A nanobody against a leaf beetle CDK2-interacting protein

A lone tyrosine stands out among the glutamates, amides and nonpolar side chains of a helical patch on cyclin-dependent kinase 2-interacting protein from Chrysomelidae. The binder facing it is a 122-residue nanobody. All structures and binding effects here are computed estimates, and none has been tested in the laboratory.

Target sequence, possibly a single domain: MQNKTGTPSKFQPLQLPQSPVASSPNKNLTGSPRVVRDIAADLYNTIQSWNSFYINGAQIVKQIAILKADNMDVYSTELEEYTNALYTCVQGLKQCEEKLQLCKHQLCALQKVGRKLEPLFISLNINEIVDLVDIIVNSYVEEFKVKEIVLENIAHAKNKDEVMFFAACWTLQPNITDQINLKVEALLVETGHKKAS

Starting nanobody: QVQLQESGGGSVQAGGSLKLSCAASGRLSSDTPLGWFRQAPGQDREFVATIFIAGPTLYADSVKGRFTISRDNAKNTGYLQMNSLKPEDTAVYYCAAADGSVLRRTGDVDYWGQGTQVTVSS

Backbone model:
């Protein structure tokens, strides 16, 4: 549902100059290439959804940090409201992580059936595409663990340094690096969803 | 430059329901929270509910379980479904938005609507 809100602000696929069908070297995309292309689209759309929850969670952890800096020891209904909203963000991120793992699993199943060493699209065979997706998905699996730790601990932070640490952990996304973003772009270029710049 | 236009206010008897709408126009960021505040006669504006773009929500304790906030991001429109209305819900309801932050306190608000009257008779 939230596909347009999931686009990373720092990563935006370049616009295709024209319809993908206009210059395709393979006029008849059927079977495994079509399924792999569709799975790549699902993966990207899931990353867009992840980014929407990530952005909302970043807004929330900032407000938790501000609130706790003003009054570290007092329970407030406002803190409970923020914590509940952050929990919803983490549940959304969990669903995204599960969908990413499903994309990986689907590609692995196609890998076992096809076992071709020839490029499936431009330059990568099915094995290389699976390896690329595996790296991407594992980075999101590890980042989800960071998000869980932040949710579990940020409201209970004992001092300003701790609350700022948890807010930074959420915001910086230490496992979703520029290298991972480039690998996502490479997958989209390979599968025809984005034209090479 | 952002304009917020509320609709759906009116009069109902206690126990009734109303649905408010807030249509946003202008250069409102797609990441901007939308929300509702209300002001009863002689009172300060108080927080009612907020919804973030991805769907997470905040509710004031006084409305939790009775009010449901939602949004249609394609239409840039927020909604507040108000059920089991009580006379103390009588107020002018204001749509609100906040660029890039949580929308919980009146100080968070960057854009206000003009308000719509909700009256709940006993």
């Amino acid at each position: 549902m939230q596909n347009k809100t999931g686009t990373p602000s720092k990563f935006q696929p370049l616009q295709l100059p024209q319809s993908p069908v206009a210059s395709s070297p393979n006029k008849n995309l059927t079977g495994s290439p079509r399924v792999v292309r569709d799975i790549a689209a699902d993966l990207y759309n899931t990353i867009q959804s992840w980014n929407s929850f990530y952005i909302n969670g970043a807004q929330i952890v900032k407000q938790i940090a501000i609130l706790k800096a003003d009054n570290m020891d007092v329970y407030s209904t406002e803190l409970e409201e923020y914590t509940n909203a952050l929990y919803t963000c983490v549940q959304g991120l969990k669903q995204c992580e599960e969908k990413l793992q499903l994309c990986k699993h689907q590609l692995c199943a196609l890998q076992k059936v096809g076992r071709k060493l020839e490029p499936l699209f431009i330059s990568l065979n099915i094995n290389e595409i699976v390896d690329l997706v595996d790296i991407i998905v594992n980075s999101y699996v590890e980042e989800f663990k960071v998000k869980e730790i932040v949710l579990e601990n940020i409201a209970h932070a004992k001092n300003k340094d701790e609350v700022m640490f948890f807010a930074a952990c959420w915001t910086l996304q230490p496992n979703i690096t520029d290298q991972i973003n480039l690998k996502v772009e490479a997958l989209l270029v390979e599968t025809g969803h984005k034209k090479a710049s | 430059q952002v304009q917020l236009q509320e609709s759906g206010g009116g009069s109902v008897q206690a126990g009734g329901s109303l649905k408010l709408s807030c249509a946003a126009s202008g250069r409102l960021s797609s990441d901007t929270p939308l929300g509702w505040f209300r002001q009863a006669p002689g009172q300060d504006r108080e927080f009612v509910a907020t919804i973030f773009i991805a769907g997470p929500t905040l509710y004031a304790d006084s409305v939790k379980g009775r009010f449901t906030i939602s949004r249609d991001n394609a239409k840039n429109t927020g909604y507040l479904q108000m059920n089991s209305l009580k006379p103390e819900d009588t107020a002018v309801y204001y749509c609100a938005a906040a660029d890039g932050s949580v929308l919980r306190r009146t100080g968070d608000v960057d854009y206000w609507g003009q308000g719509t009257q909700v009256t709940v008779s006993s």

Numbering runs sequentially along each chain, with no antibody scheme. Every replacement is made in the binder, on the current lead, which at first is the starting nanobody.

1. S101 in CDR3 grazes target Q59. What does S101→Y do to the binder's affinity? Prediction: it lowers it sharply. The model finds no reliable binding mode, perhaps because a large ring cannot fit where serine sits.

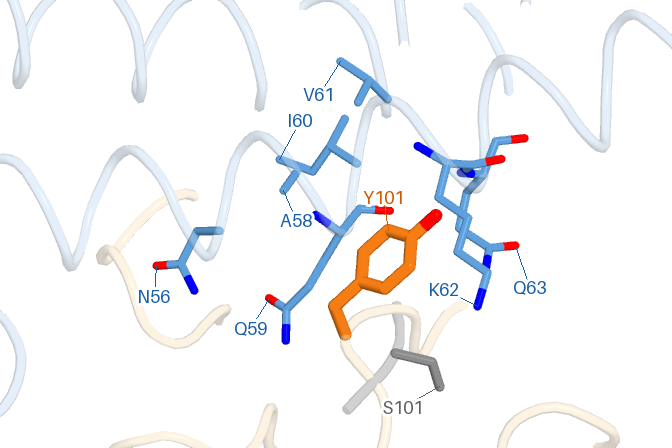
S101→Y overlaid on the lead's pose near target Q59, I60 and Q63, with the old side chain gray, the new one orange and target residues blue. Only one of the repeated predictions is pictured each time, with dashes for its possible hydrogen bonds; the text counts only contacts that most of the models share.

2. A54 in CDR2 rests against target S52 and F53, and its backbone hydrogen-bonds to target N56. Does A54→V improve recognition? Prediction: no, recognition worsens greatly. The complex becomes uncertain, suggesting too little room for a larger side chain this close to the helix.

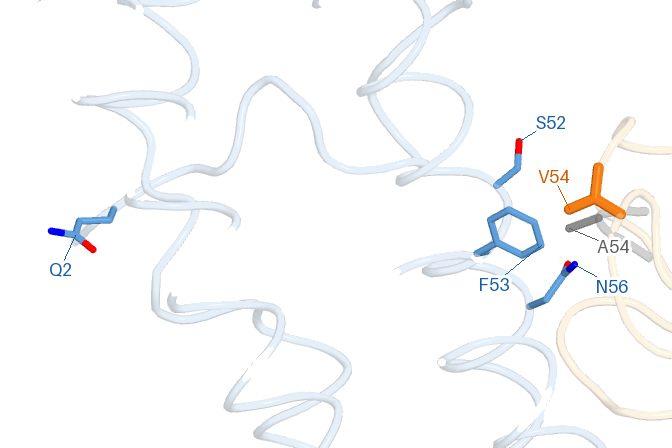
A54→V with target S52, F53 and N56.

3. F52 in CDR2 lies against target N56, Q59 and I60, while R105 in CDR3 forms a salt bridge with target E78. Does F52→Y + R105→M weaken or strengthen the grip? Prediction: it weakens it severely. No dependable pose emerges. The added hydroxyl may be hard to bury, and methionine cannot make a salt bridge, but the two effects cannot be separated.

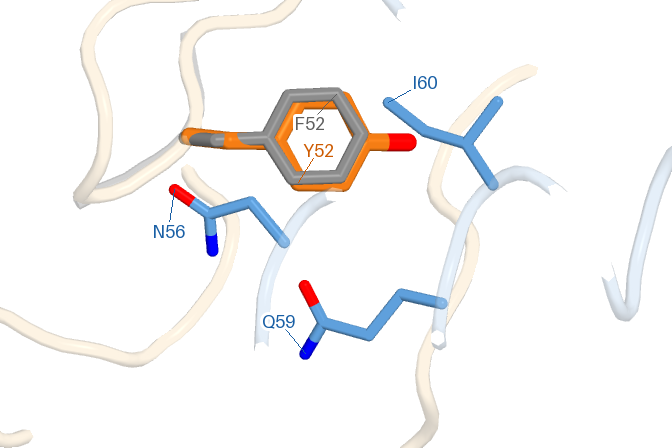
F52→Y overlaid on the lead's pose, with target N56, Q59 and I60.

4. Neither S30 in CDR1 nor V109 in CDR3 touches the target consistently. Is the S30→D + V109→A design a poorer binder than the current lead? Prediction: no, it is a better binder, and it becomes the lead. D30 brushes target I55 and N56, while A109 makes no lasting contact. So light a touch hardly explains the gain, which could come from either replacement.

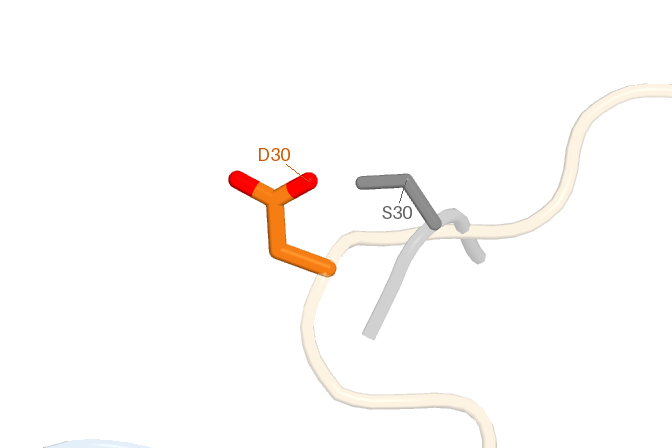
S30→D, with no target residue near enough to draw.

5. The ring of binder F52 covers target N56, Q59 and I60. Should F52→Q be considered a downgrade? Prediction: yes, a large one. The binder cannot be placed with confidence. Glutamine probably cannot supply the broad, nonpolar face that phenylalanine offers the isoleucine and the two amide side chains.

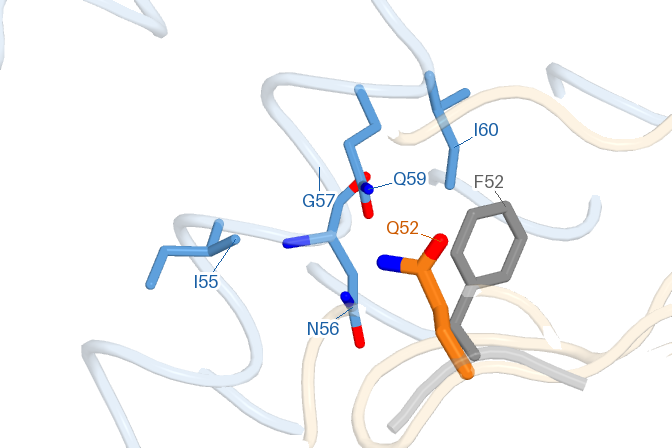
F52→Q overlaid on the lead's pose, with target N56, Q59 and I60.

6. L58 in CDR2 nestles against target E81 and Y82. What does L58→T do to the interaction? Prediction: it loosens it greatly. No trustworthy complex results. Shorter and more polar, threonine likely covers less of the tyrosine ring and the glutamate's carbon chain.

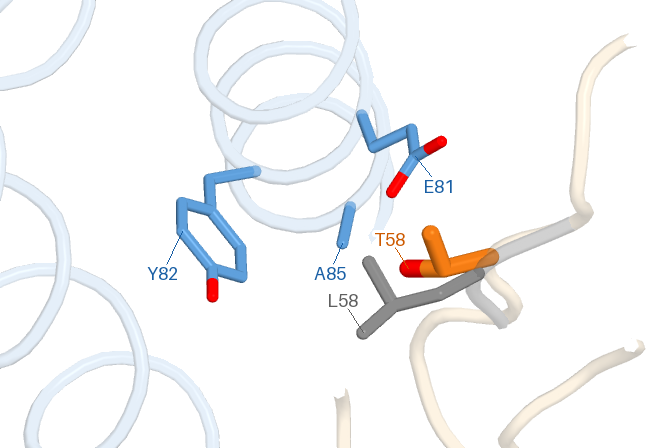
L58→T overlaid on the lead's pose, with target E81, Y82 and A85.

7. R104 in CDR3 lies along target E78 and Y82 and forms a salt bridge with target E81. How does R104→I affect affinity? Prediction: affinity falls steeply. The pose is left unresolved. Isoleucine has neither the reach nor the positive charge that appear to suit this acidic patch.

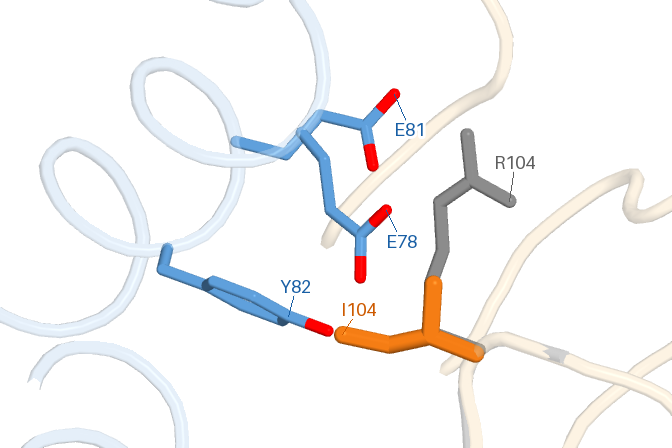
R104→I overlaid on the lead's pose, with target E78, E81 and Y82.

8. Binder F52 contacts target N56, Q59 and I60, and V102 in CDR3 sits against target Q59, Q63 and Y82. Does F52→L + V102→F improve recognition? Prediction: no, recognition is far worse. The model settles on no clear arrangement. Losing one ring may leave a gap, and adding the other may cause crowding; either could be responsible.

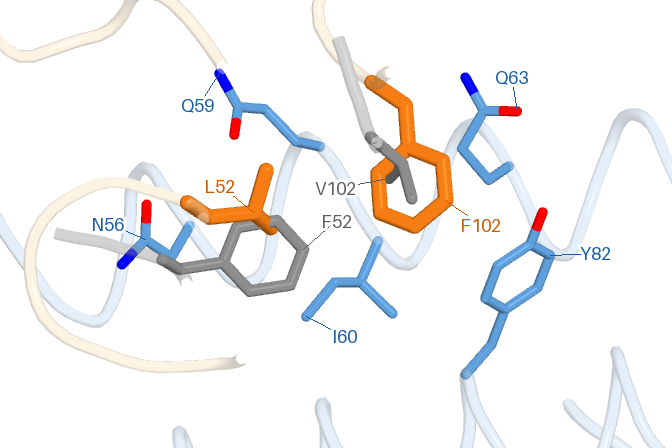
F52→L + V102→F with target N56, Q59, I60, Q63 and Y82.

9. Binder A54 touches target S52 and F53 and bonds to N56 through its backbone, while binder S101 skims target Q59. Does A54→Q + S101→H weaken or strengthen the grip? Prediction: it weakens it greatly. Q54 still meets target S52 and F53, and H101 just reaches target Q59, but the pose shifts and that backbone hydrogen bond disappears. As in designs 1 and 2, extra bulk seems unwelcome, though neither replacement can be singled out here.

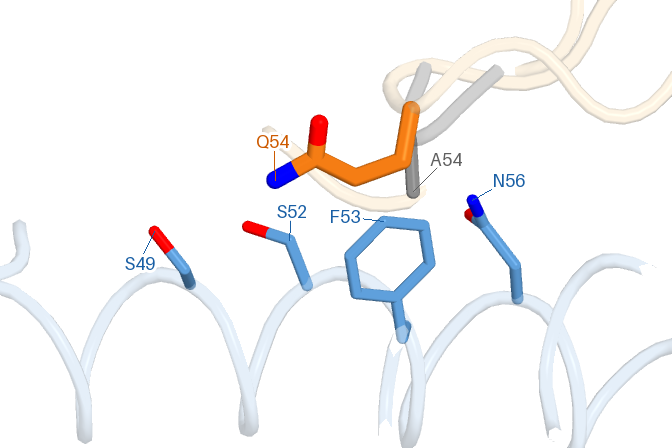
A54→Q with target S49, S52, F53 and N56.

10. D99 in CDR3 has no regular contact with the target. Is the D99→T design a poorer binder than the current lead? Prediction: no, it is a better binder, and the replacement is kept. T99 also stays clear of the target, but the backbone of binder S101 gains a hydrogen bond to target Q59. The effect is probably indirect, through the shape of the loop or the removal of a negative charge.

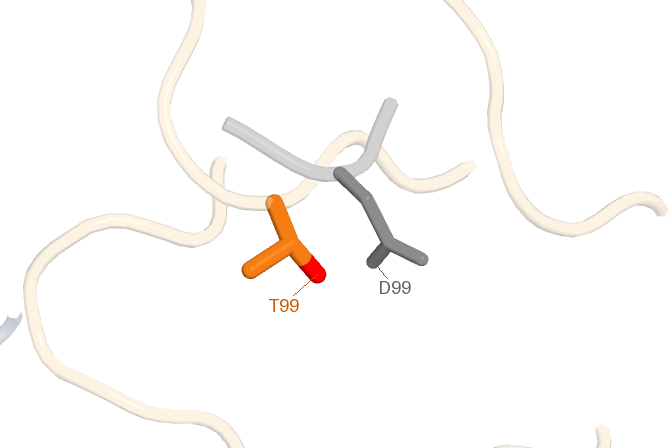
D99→T, with no target residue near enough to draw.

11. P56 in CDR2 fits against target A85, T88 and C89. Is P56→A a downgrade? Prediction: yes, a major one. Alanine only skims those residues, and binder I53 loses its backbone hydrogen bond to target N56. Proline's ring likely both fills this largely nonpolar spot and holds the loop in shape.

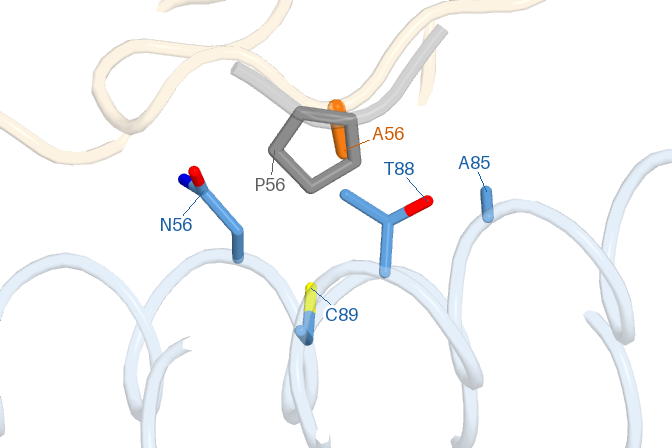
P56→A with target N56, A85, T88 and C89.

12. D31 in CDR1 makes a backbone hydrogen bond to target Q59, and binder R105 pairs with target E78. What does D31→S + R105→E do to the interaction? Prediction: it loosens it drastically. No convincing pose is found. A glutamate facing target E78 would turn attraction into repulsion, a plausible cause, although D31→S may contribute.

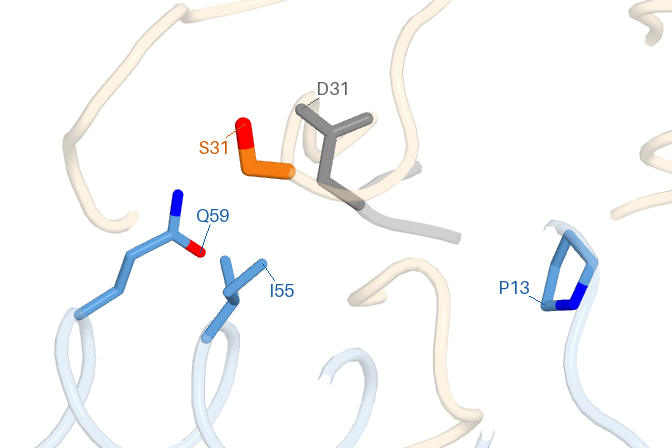
D31→S with target P13, I55 and Q59.

13. Binder F52 still rests on target N56, Q59 and I60. What does F52→Q do to affinity now that the lead carries T99? Prediction: it lowers it sharply. The binding mode is again uncertain, so the CDR3 change does not appear to compensate for the missing ring.

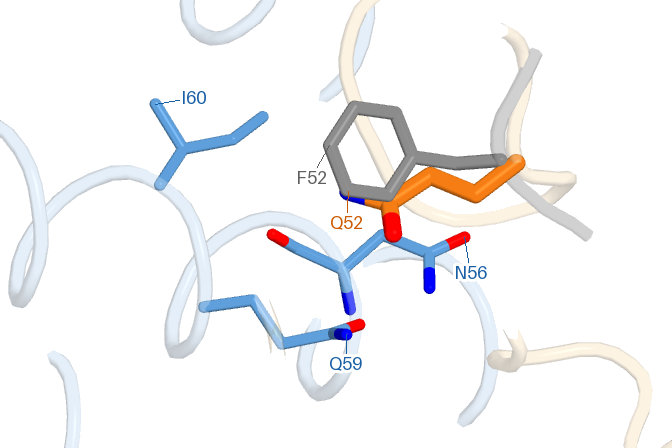
F52→Q overlaid on the lead's pose, beside target N56, Q59 and I60.

14. I53 in CDR2 hydrogen-bonds to target N56 through its backbone. Does I53→W improve recognition? Prediction: yes, recognition improves, and this design takes the lead. W53 keeps the backbone bond, and binder D30 now presses against target S52. The tryptophan adds no target contact of its own, so it may help by positioning the neighboring CDR1.

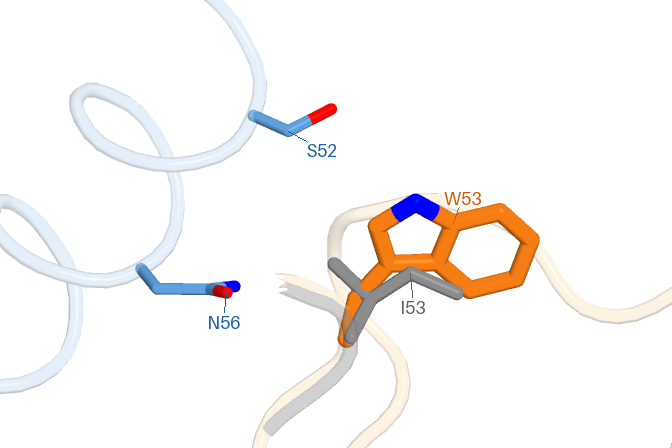
I53→W with target S52 and N56.

15. Binder F52 lies over target N56, Q59 and I60, and Y59 in CDR2 lightly touches target E81. Does F52→Y + Y59→D weaken or strengthen the grip? Prediction: it weakens it severely. The complex cannot be modeled reliably. The hydroxyl may fit poorly, or the aspartate may repel target E81. Since design 3 also pairs F52→Y with another replacement, tyrosine's own effect remains unknown.

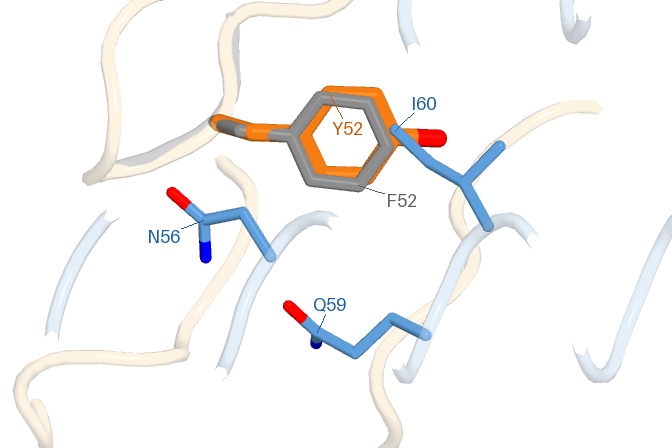
F52→Y overlaid on the lead's pose, beside target N56, Q59 and I60.

16. Binder P56 sits against target A85, T88 and C89. Should P56→D be considered a downgrade? Prediction: yes, a steep one. No credible pose remains. Like alanine, aspartate gives up the rigid ring, and it probably pays a further cost for bringing charge to a mostly nonpolar surface.

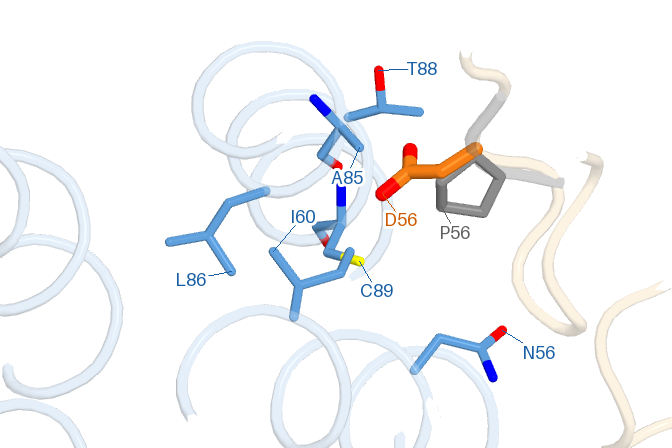
P56→D overlaid on the lead's pose, with target A85, L86, T88 and C89.

The best overall is design 14, carrying S30→D + I53→W + D99→T + V109→A. It is predicted to bind far better than the starting nanobody, with a confidently modeled interface in which binder D30 touches target S52 and I55 and hydrogen-bonds to target S52 and, through backbone, N56.

Final nanobody: QVQLQESGGGSVQAGGSLKLSCAASGRLSDDTPLGWFRQAPGQDREFVATIFWAGPTLYADSVKGRFTISRDNAKNTGYLQMNSLKPEDTAVYYCAAATGSVLRRTGDADYWGQGTQVTVSS

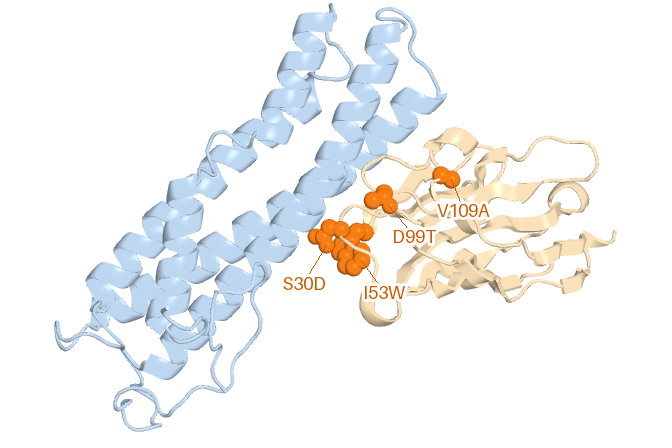
The whole final complex, with the target pale blue, the binder pale orange and side chains that differ from the start as orange spheres.

For this target, the predictions favor keeping a closely fitted CDR2: phenylalanine at binder position 52 over target N56, Q59 and I60, a small alanine at 54 beside target S52 and F53, proline at 56 against target A85, T88 and C89, and leucine at 58 on target E81 and Y82. In CDR3 they favor a small residue at 101 and arginine at 104 for target E81. Binder V102 on target Y82 and binder R105 opposite target E78 also look worth keeping, though neither is changed alone. Backbone hydrogen bonds from binder positions 30, 53 and 54 to target N56, and from 31 and 101 to target Q59, complete the modeled interface.

The predicted gains come from positions whose side chains have little direct contact to lose: W53, T99, and D30 together with A109. The predictions argue against bulk at binder positions 54 and 101, polar replacements at 52, 56 and 58, losing the proline ring, and removing positive charge opposite the target's glutamates.